# Single mutations in a minibinder against UPF0102 protein RSal33209_1090

The binder covers a surface of UPF0102 protein RSal33209_1090 made up of a β-strand near the C-terminus, the tail that follows it, and neighbouring helices and loops. Exposed backbone lies here beside a patch of leucine, isoleucine and phenylalanine side chains, with histidines and charged residues around them. All structures and effects on binding described below come from computation, with none measured experimentally.

Target sequence: MRTKIELGKLGENLAADFLERRGFRIVDTNWRCPSGEIDLVAFDGEFLVIAEVKARRSLRYGHPFEAITDAKLRRLRTLAVLWARHHGFFSSPIRIDAVAVLIPQGEEPRLEHLRGLG

Starting binder, 63 residues: MRLTLKEFHALYRKARALARRLGAEDYIATEESPSPDPGYRTFVVEARVRGRRVVERVSVPRQ

This is the structural model for those sequences.
């Protein structure tokens, strides 16, 4: 039995699998602090990568990447710095990535991965 | 160098259009640095199409 809430979890699991197959090392998921939350934290070689994951059943309300704003990107970078400090990674270069997971009813999931957002 | 929001949206729209035309199962877009065209940022789109790897490029104007 799957609900709307479970779509987000499914999308994150699919994104994590996708990234791992491409050599990323997932080191944290669903990290929360008073300033916000991070969906996935991974290393891609030397880069500490924060991945924003958006899961949808369809593109009826536009593509999920259309909603990413300058304010959101700045918040994600702040969160990345906070995560890095909390876990002792003071010298790792930080990168923000986005992963869209489209999970249509009755079809295979499709993933879109954009490396290096602003 | 970070993408501007305008560059990001332009990149995403071109990459998605390409992926849809190819019937891609998934793709990853990575900037090619240095760009072959100085007025543009060029991205290598690596798509999986029926289990096969297809590589194409898209370019967006620098903003």

In the starting complex, the binder's first strand pairs with the target strand through backbone hydrogen bonds to Leu111, His113 and Arg115. The binder's first helix lies across target His63, Phe65, Ile68, Leu114 and Leu117. Each design adds one mutation to the parent, the best sequence up to that point, and is compared with it.

## p.Ile28Asn

Binder Ile28, in the first strand, rests against target His113 and Arg115. Replacing it with asparagine is predicted to be neutral, and the parent is retained. Asn28 keeps the His113 contact and loses Arg115, suggesting that a large hydrophobic side chain is dispensable here.

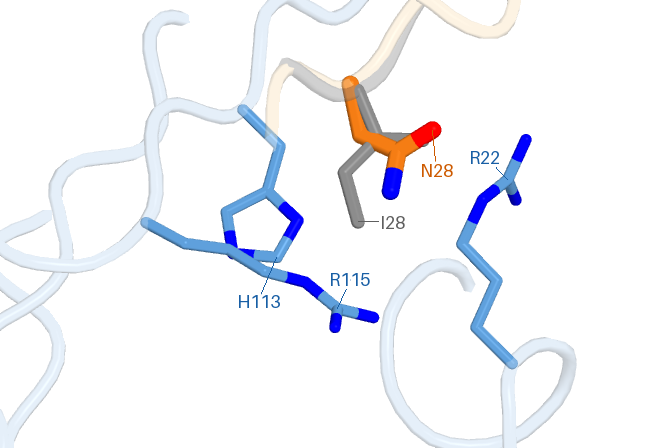
The p.Ile28Asn site, with the old side chain in gray, the new one in orange, and target Arg22, His113 and Arg115 in blue. Throughout, dashed lines are the polar contacts of just the one model drawn; the text counts only contacts that most of the models share.

## p.Tyr12Lys

Tyr12, on the binder's first helix, hydrogen-bonds to target His63 and lies against His63, Phe65 and Glu66. With lysine here, predicted affinity is far lower, and the mutation is dropped. The complex cannot be modelled reliably. A flexible, charged chain is probably a poor substitute for a flat ring beside the target's aromatic residues.

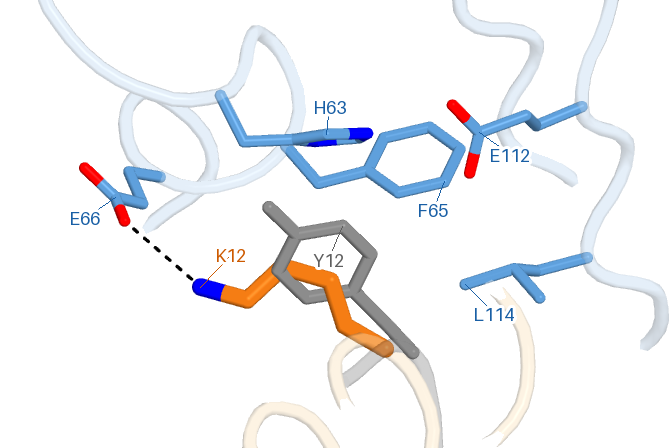
The p.Tyr12Lys site with target His63, Phe65, Glu66, Glu112 and Leu114.

## p.Asp26Val

Binder Asp26, in the first strand, touches target Phe18 and Leu111 and forms a salt bridge with Arg22. The valine design scores far below the parent and is discarded. No dependable binding arrangement emerges, so contacts cannot explain the result, although the loss of a polar group may contribute.

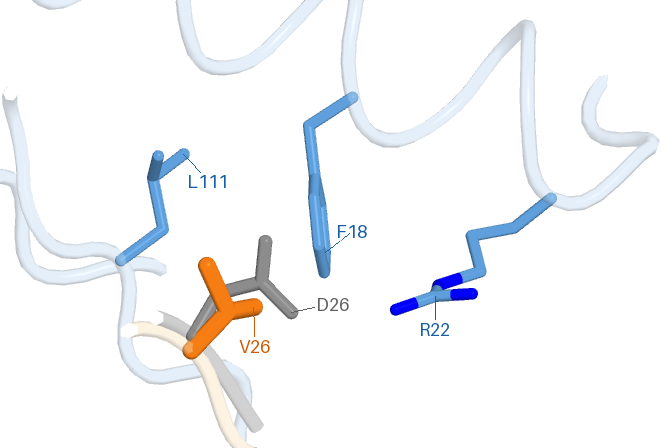
The p.Asp26Val site with target Phe18, Arg22 and Leu111.

## p.Glu46Asp

Glu46 sits in the binder's second strand and has no persistent contact with the target. Shortening it to aspartate is predicted to be beneficial, and this design becomes the parent. Asp46 keeps the negative charge and likewise makes no lasting contact in this model, leaving the gain unexplained.

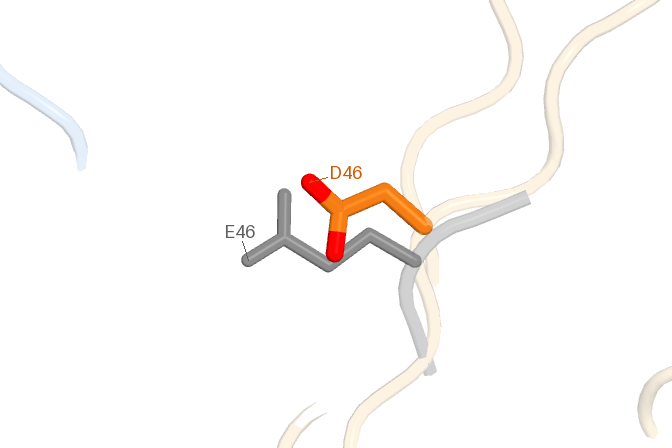
The p.Glu46Asp site, with no target residue near enough to draw.

## p.Ile28Tyr

In the current parent, binder Ile28 contacts target Phe18, Arg22, His113 and Arg115. Tyrosine lowers predicted affinity and is not kept. Tyr28 loses Phe18 while retaining the other partners, so its ring may be too bulky to settle where isoleucine does.

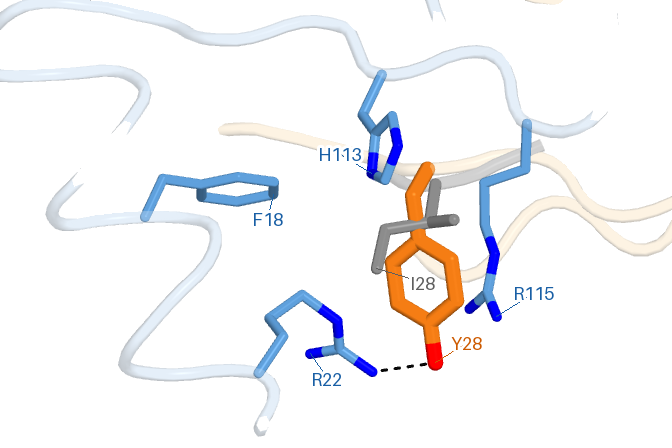
The p.Ile28Tyr site with target Phe18, Arg22, His113 and Arg115.

## p.Ile28Pro

Proline replaces the same binder isoleucine, amid target Phe18, Arg22, His113 and Arg115. The mutation is predicted to be strongly deleterious, and the parent stands. The binder's placement on the target becomes uncertain. Proline restricts the backbone and lacks an amide hydrogen, so it probably distorts the strand between binder Tyr27 and Ala29, both of which pair with the target.

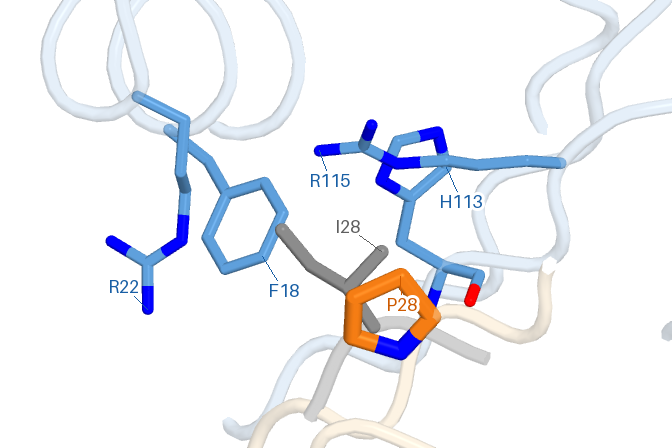
The p.Ile28Pro site with target Phe18, Arg22, His113 and Arg115.

## p.Asp26Ala

Alanine removes the carboxylate of binder Asp26, a residue that bridges to target Arg22 and touches Phe18 and Leu111. This design scores below the parent and is set aside. Ala26 reaches only Phe18, and the loss of the Leu111 contact, of side-chain polarity or of both may account for the decline.

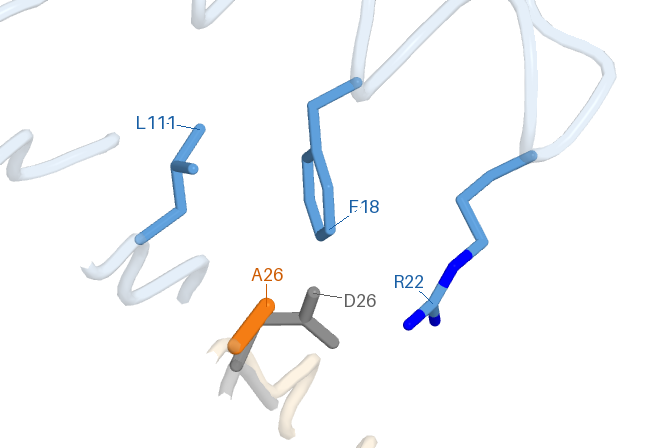
The p.Asp26Ala site with target Phe18, Arg22 and Leu111.

## p.Asp26Ser

Serine puts an uncharged hydroxyl where binder Asp26 meets target Phe18, Leu111 and Arg22. Predicted affinity is higher, and the mutation is carried forward. Ser26 gives up the salt bridge but stays against Phe18 and Leu111. Elsewhere, binder His9 and Tyr12 gain hydrogen bonds to the backbone of target Ile68 and Glu66, respectively. Taken with the alanine and valine designs, this suggests that the position suits a small polar side chain and does not need a charge.

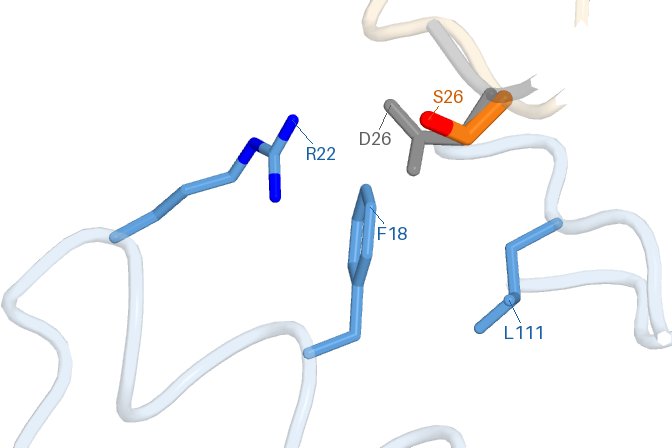
The p.Asp26Ser site with target Phe18, Arg22 and Leu111.

## p.Ile28Val

Valine trims one carbon from binder Ile28, which lies among target Phe18, Arg22, His113 and Arg115. The change is predicted to be helpful and enters the parent. Val28 keeps all these partners, while polar contacts along the binder helix shift. Binder His9 gains a hydrogen bond to the backbone of target Glu66, binder Tyr12 to target Glu112, and binder Arg16 to target His63. Target Glu66 loses its hydrogen bonds with binder Tyr12 and its salt bridge with binder Arg13.

A compact, β-branched residue plausibly fits the space while supporting the strand. That would agree with asparagine being merely tolerated and with tyrosine and proline being disfavored.

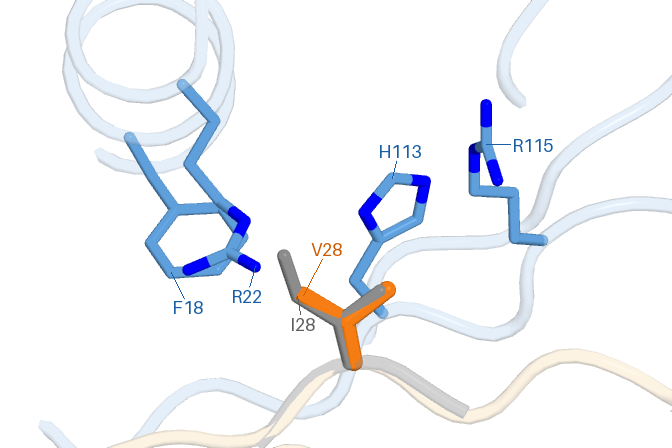
The p.Ile28Val site with target Phe18, Arg22, His113 and Arg115.

## p.Ser26Asp

Binder Ser26, against target Phe18 and Leu111, reverts to aspartate with Val28 now in place. The reversion is predicted to be harmful, so serine stays. Asp26 keeps both contacts and restores the salt bridge to target Arg22, but the hydrogen bonds just gained by binder His9, Tyr12 and Arg16 disappear. A local charge pair may therefore come at a cost to the fit elsewhere.

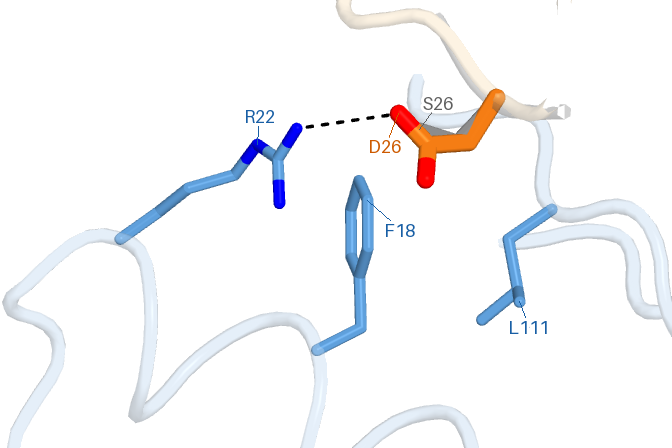
The p.Ser26Asp site with target Phe18, Arg22 and Leu111.

## p.Arg16His

Arg16, on the binder's first helix, hydrogen-bonds to target His63 and touches His63 and Glu112. The histidine design scores above the parent and replaces it. His16 contacts target Leu59, His63 and Glu112, and its hydrogen bond goes to Glu112. The compact polar ring seems to suit this site better than a long, flexible cation.

Binder Leu3 also gains packing and a backbone hydrogen bond with target Leu117, and binder Leu11 meets target Leu114. In exchange, binder Leu5 leaves target Thr69, and binder His9 and Tyr12 lose their hydrogen bonds to target Glu66 and Glu112.

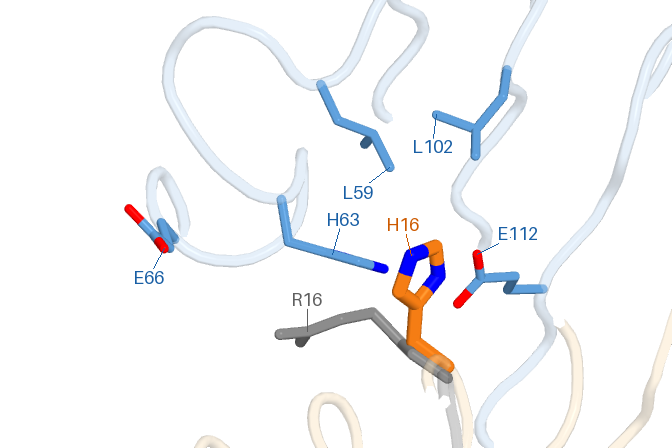
The p.Arg16His site with target Leu59, His63, Glu66, Leu102 and Glu112.

## p.Glu25Ile

Glu25, in the binder's first strand, forms a main-chain hydrogen bond with target Leu111. Isoleucine leaves predicted affinity essentially unchanged and is not adopted. Ile25 preserves that bond and adds a contact with target Glu108, which apparently contributes little.

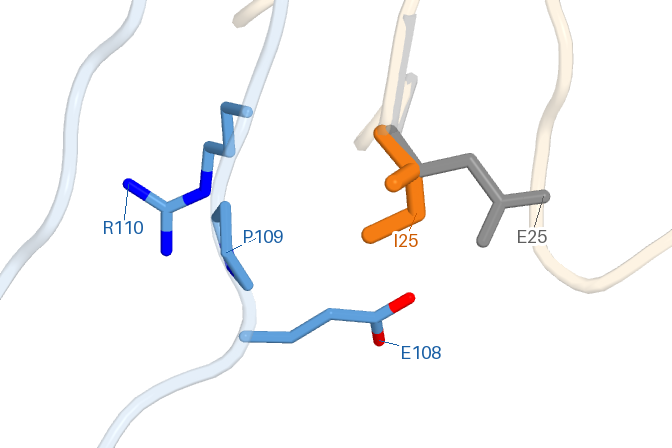
The p.Glu25Ile site with target Glu108, Pro109 and Arg110.

## p.Ala29Gln

Binder Ala29 pairs its backbone with those of target His113 and Arg115. Glutamine is predicted to be deleterious, and alanine remains. Gln29 keeps the His113 bond and touches target Leu114, but a side-chain bond to the Arg115 backbone replaces the main-chain pairing there. Binder Leu3 also shifts from target Leu117 to Gly116 and Gly118. The longer side chain probably disturbs the end of the paired strand and the adjoining target tail.

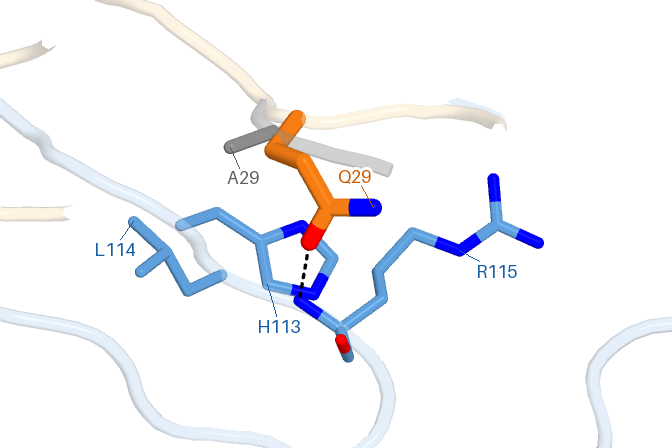
The p.Ala29Gln site with target His113, Leu114 and Arg115.

## p.Phe8Leu

Phe8, on the binder's first helix, covers the hydrophobic patch of target Phe65, Ile68, Leu114 and Leu117. Leucine is predicted to be harmless, with no gain to displace the parent. Leu8 touches only Leu117, and binder Leu3 and Leu11 lose their target contacts. New interactions of binder Leu5 with target Thr69, and of binder His9 with target Glu66 and Ile68, may compensate.

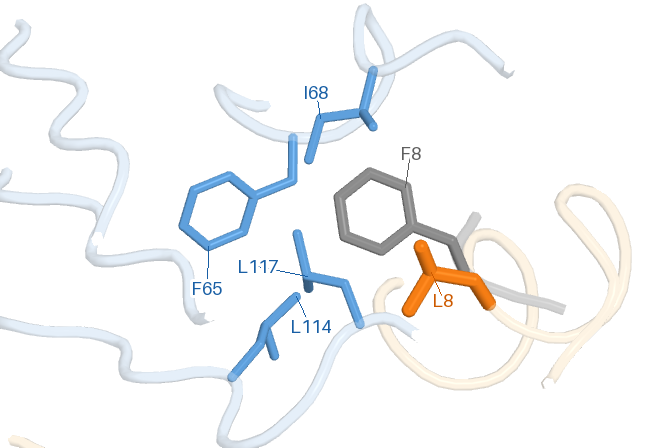
The p.Phe8Leu site with target Phe65, Ile68, Leu114 and Leu117.

## p.Tyr12Asn

Asparagine replaces binder Tyr12, which now rests on target His63, Phe65 and Glu66. Predicted affinity is much lower, and tyrosine is retained. Asn12 hydrogen-bonds to His63 and touches target His63, Phe65 and Leu114, while binder Leu3 loses its backbone bond to target Leu117. Since lysine also fares badly, the broad aromatic surface probably supplies something that a polar contact cannot.

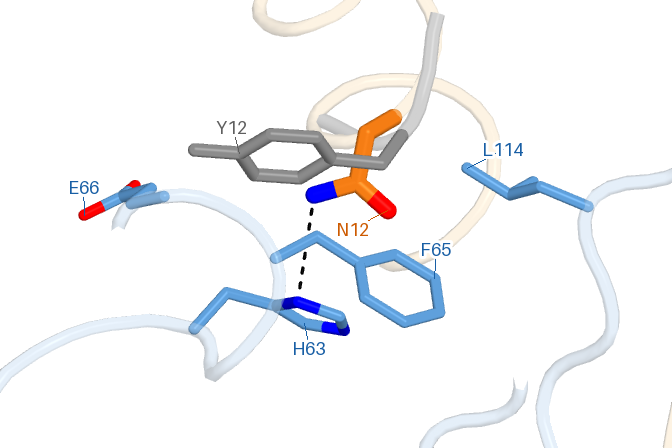
The p.Tyr12Asn site with target His63, Phe65, Glu66 and Leu114.

## p.His9Arg

His9, on the binder's first helix, only grazes target Glu66. The arginine design scores about level with the parent, which is kept. Arg9 makes no persistent target contact despite the nearby negative charge, consistent with a peripheral position.

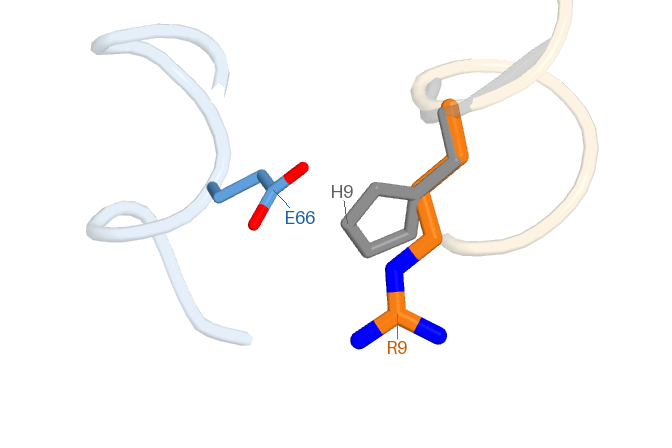
The p.His9Arg site with target Glu66.

## p.Tyr27His

Binder Tyr27 pairs with the backbone of target Leu111 and His113, hydrogen-bonds to Glu112, and lies against Glu112 and Leu114. Histidine is predicted to be harmful and is not carried forward. His27 preserves the pairing and still touches Glu112, but loses the side-chain hydrogen bond and the Leu114 contact. Binder Leu3 and Leu11 also disengage. The smaller ring likely lacks the reach to serve both the polar and the hydrophobic partner.

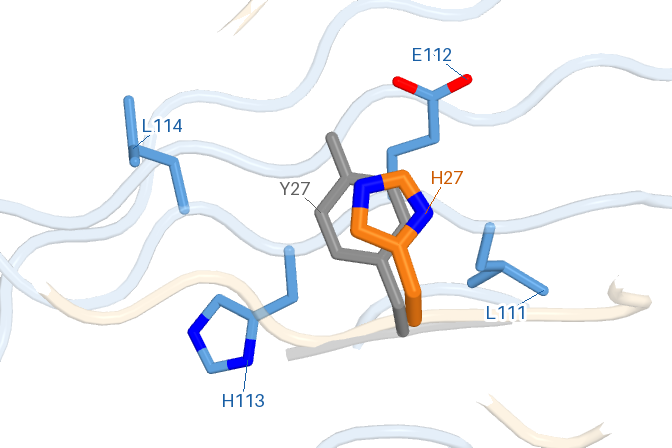
The p.Tyr27His site with target Leu111, Glu112, His113 and Leu114.

## p.Leu3Ala

Leu3, in the binder's N-terminal loop, lies against target Leu117 and shares a backbone hydrogen bond with it. With alanine, the design scores below the parent, so leucine stays. Ala3 has no stable target contact, and binder Phe8 loses target Phe65 and Ile68, although other helix residues gain contacts. The leucine side chain may help hold the loop against the target's tail.

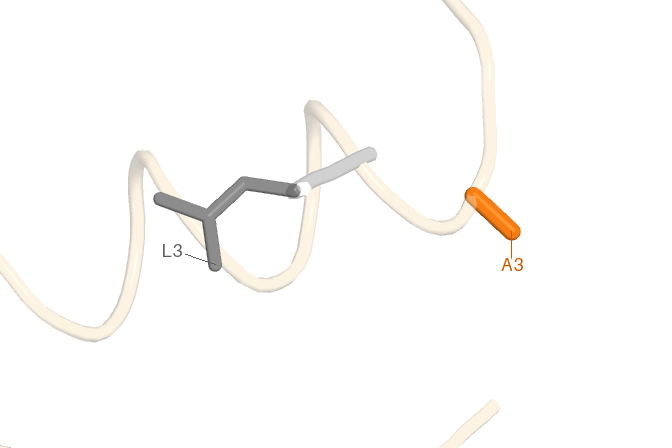
The p.Leu3Ala site, with the parent overlaid on the new pose and no target residue near enough to draw.

## p.Glu25Asp

Aspartate shortens binder Glu25, whose backbone bonds to target Leu111. The mutation is predicted to be neutral, and the parent is unchanged. Asp25 makes the same bond, as isoleucine does, suggesting that this position acts mainly through its backbone.

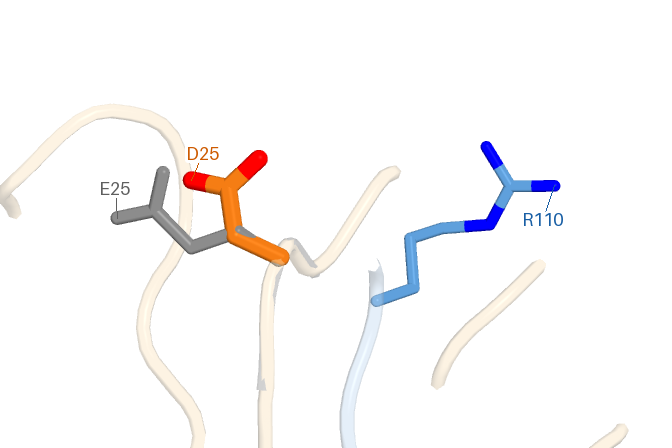
The p.Glu25Asp site with target Arg110.

## Combined p.Arg16His, p.Asp26Ser, p.Ile28Val and p.Glu46Asp

The best design overall carries these four mutations. Its predicted affinity is far higher than that of the starting binder, and its interface is modelled with confidence. In this complex binder Asp46 forms a salt bridge with target Arg22, a contact not seen when that mutation first enters.

Final sequence: MRLTLKEFHALYRKAHALARRLGAESYVATEESPSPDPGYRTFVVDARVRGRRVVERVSVPRQ

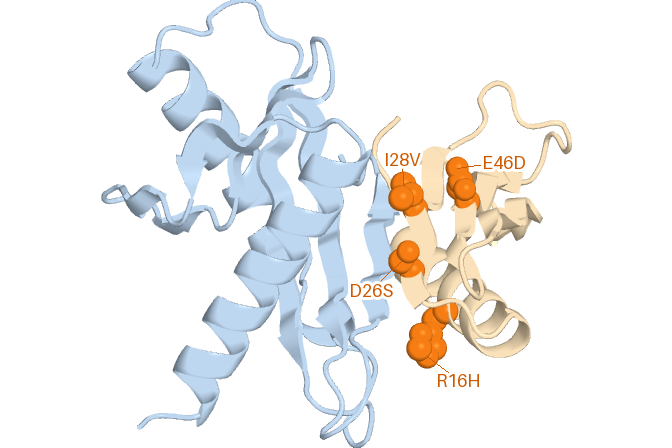
The whole final complex, with the target in pale blue, the binder in pale orange, and side chains that differ from the start as orange spheres.

## What this target wants from a binder

The predictions favor a binder strand whose positions 25, 27 and 29 pair with the backbone of target Leu111, His113 and Arg115. Along it, they prefer a small polar serine at 26, a tyrosine at 27 reaching target Glu112 and Leu114, a compact valine at 28, and alanine over glutamine at 29. On the second strand, aspartate is preferred to glutamate at 46.

On the binder helix, they favor tyrosine at 12 against target His63 and Phe65, and histidine at 16 beside target Leu59 and Glu112. In the preceding loop, they favor leucine at 3 against target Leu117. Binder positions 8, 9 and 25 tolerate the substitutions tried.

The largest predicted penalties come from lysine or asparagine at binder position 12, valine at 26 and proline at 28. The predictions also advise against added bulk at 28 or 29, smaller side chains at 3 or 27, and alanine or aspartate in place of Ser26, even though aspartate offers a salt bridge.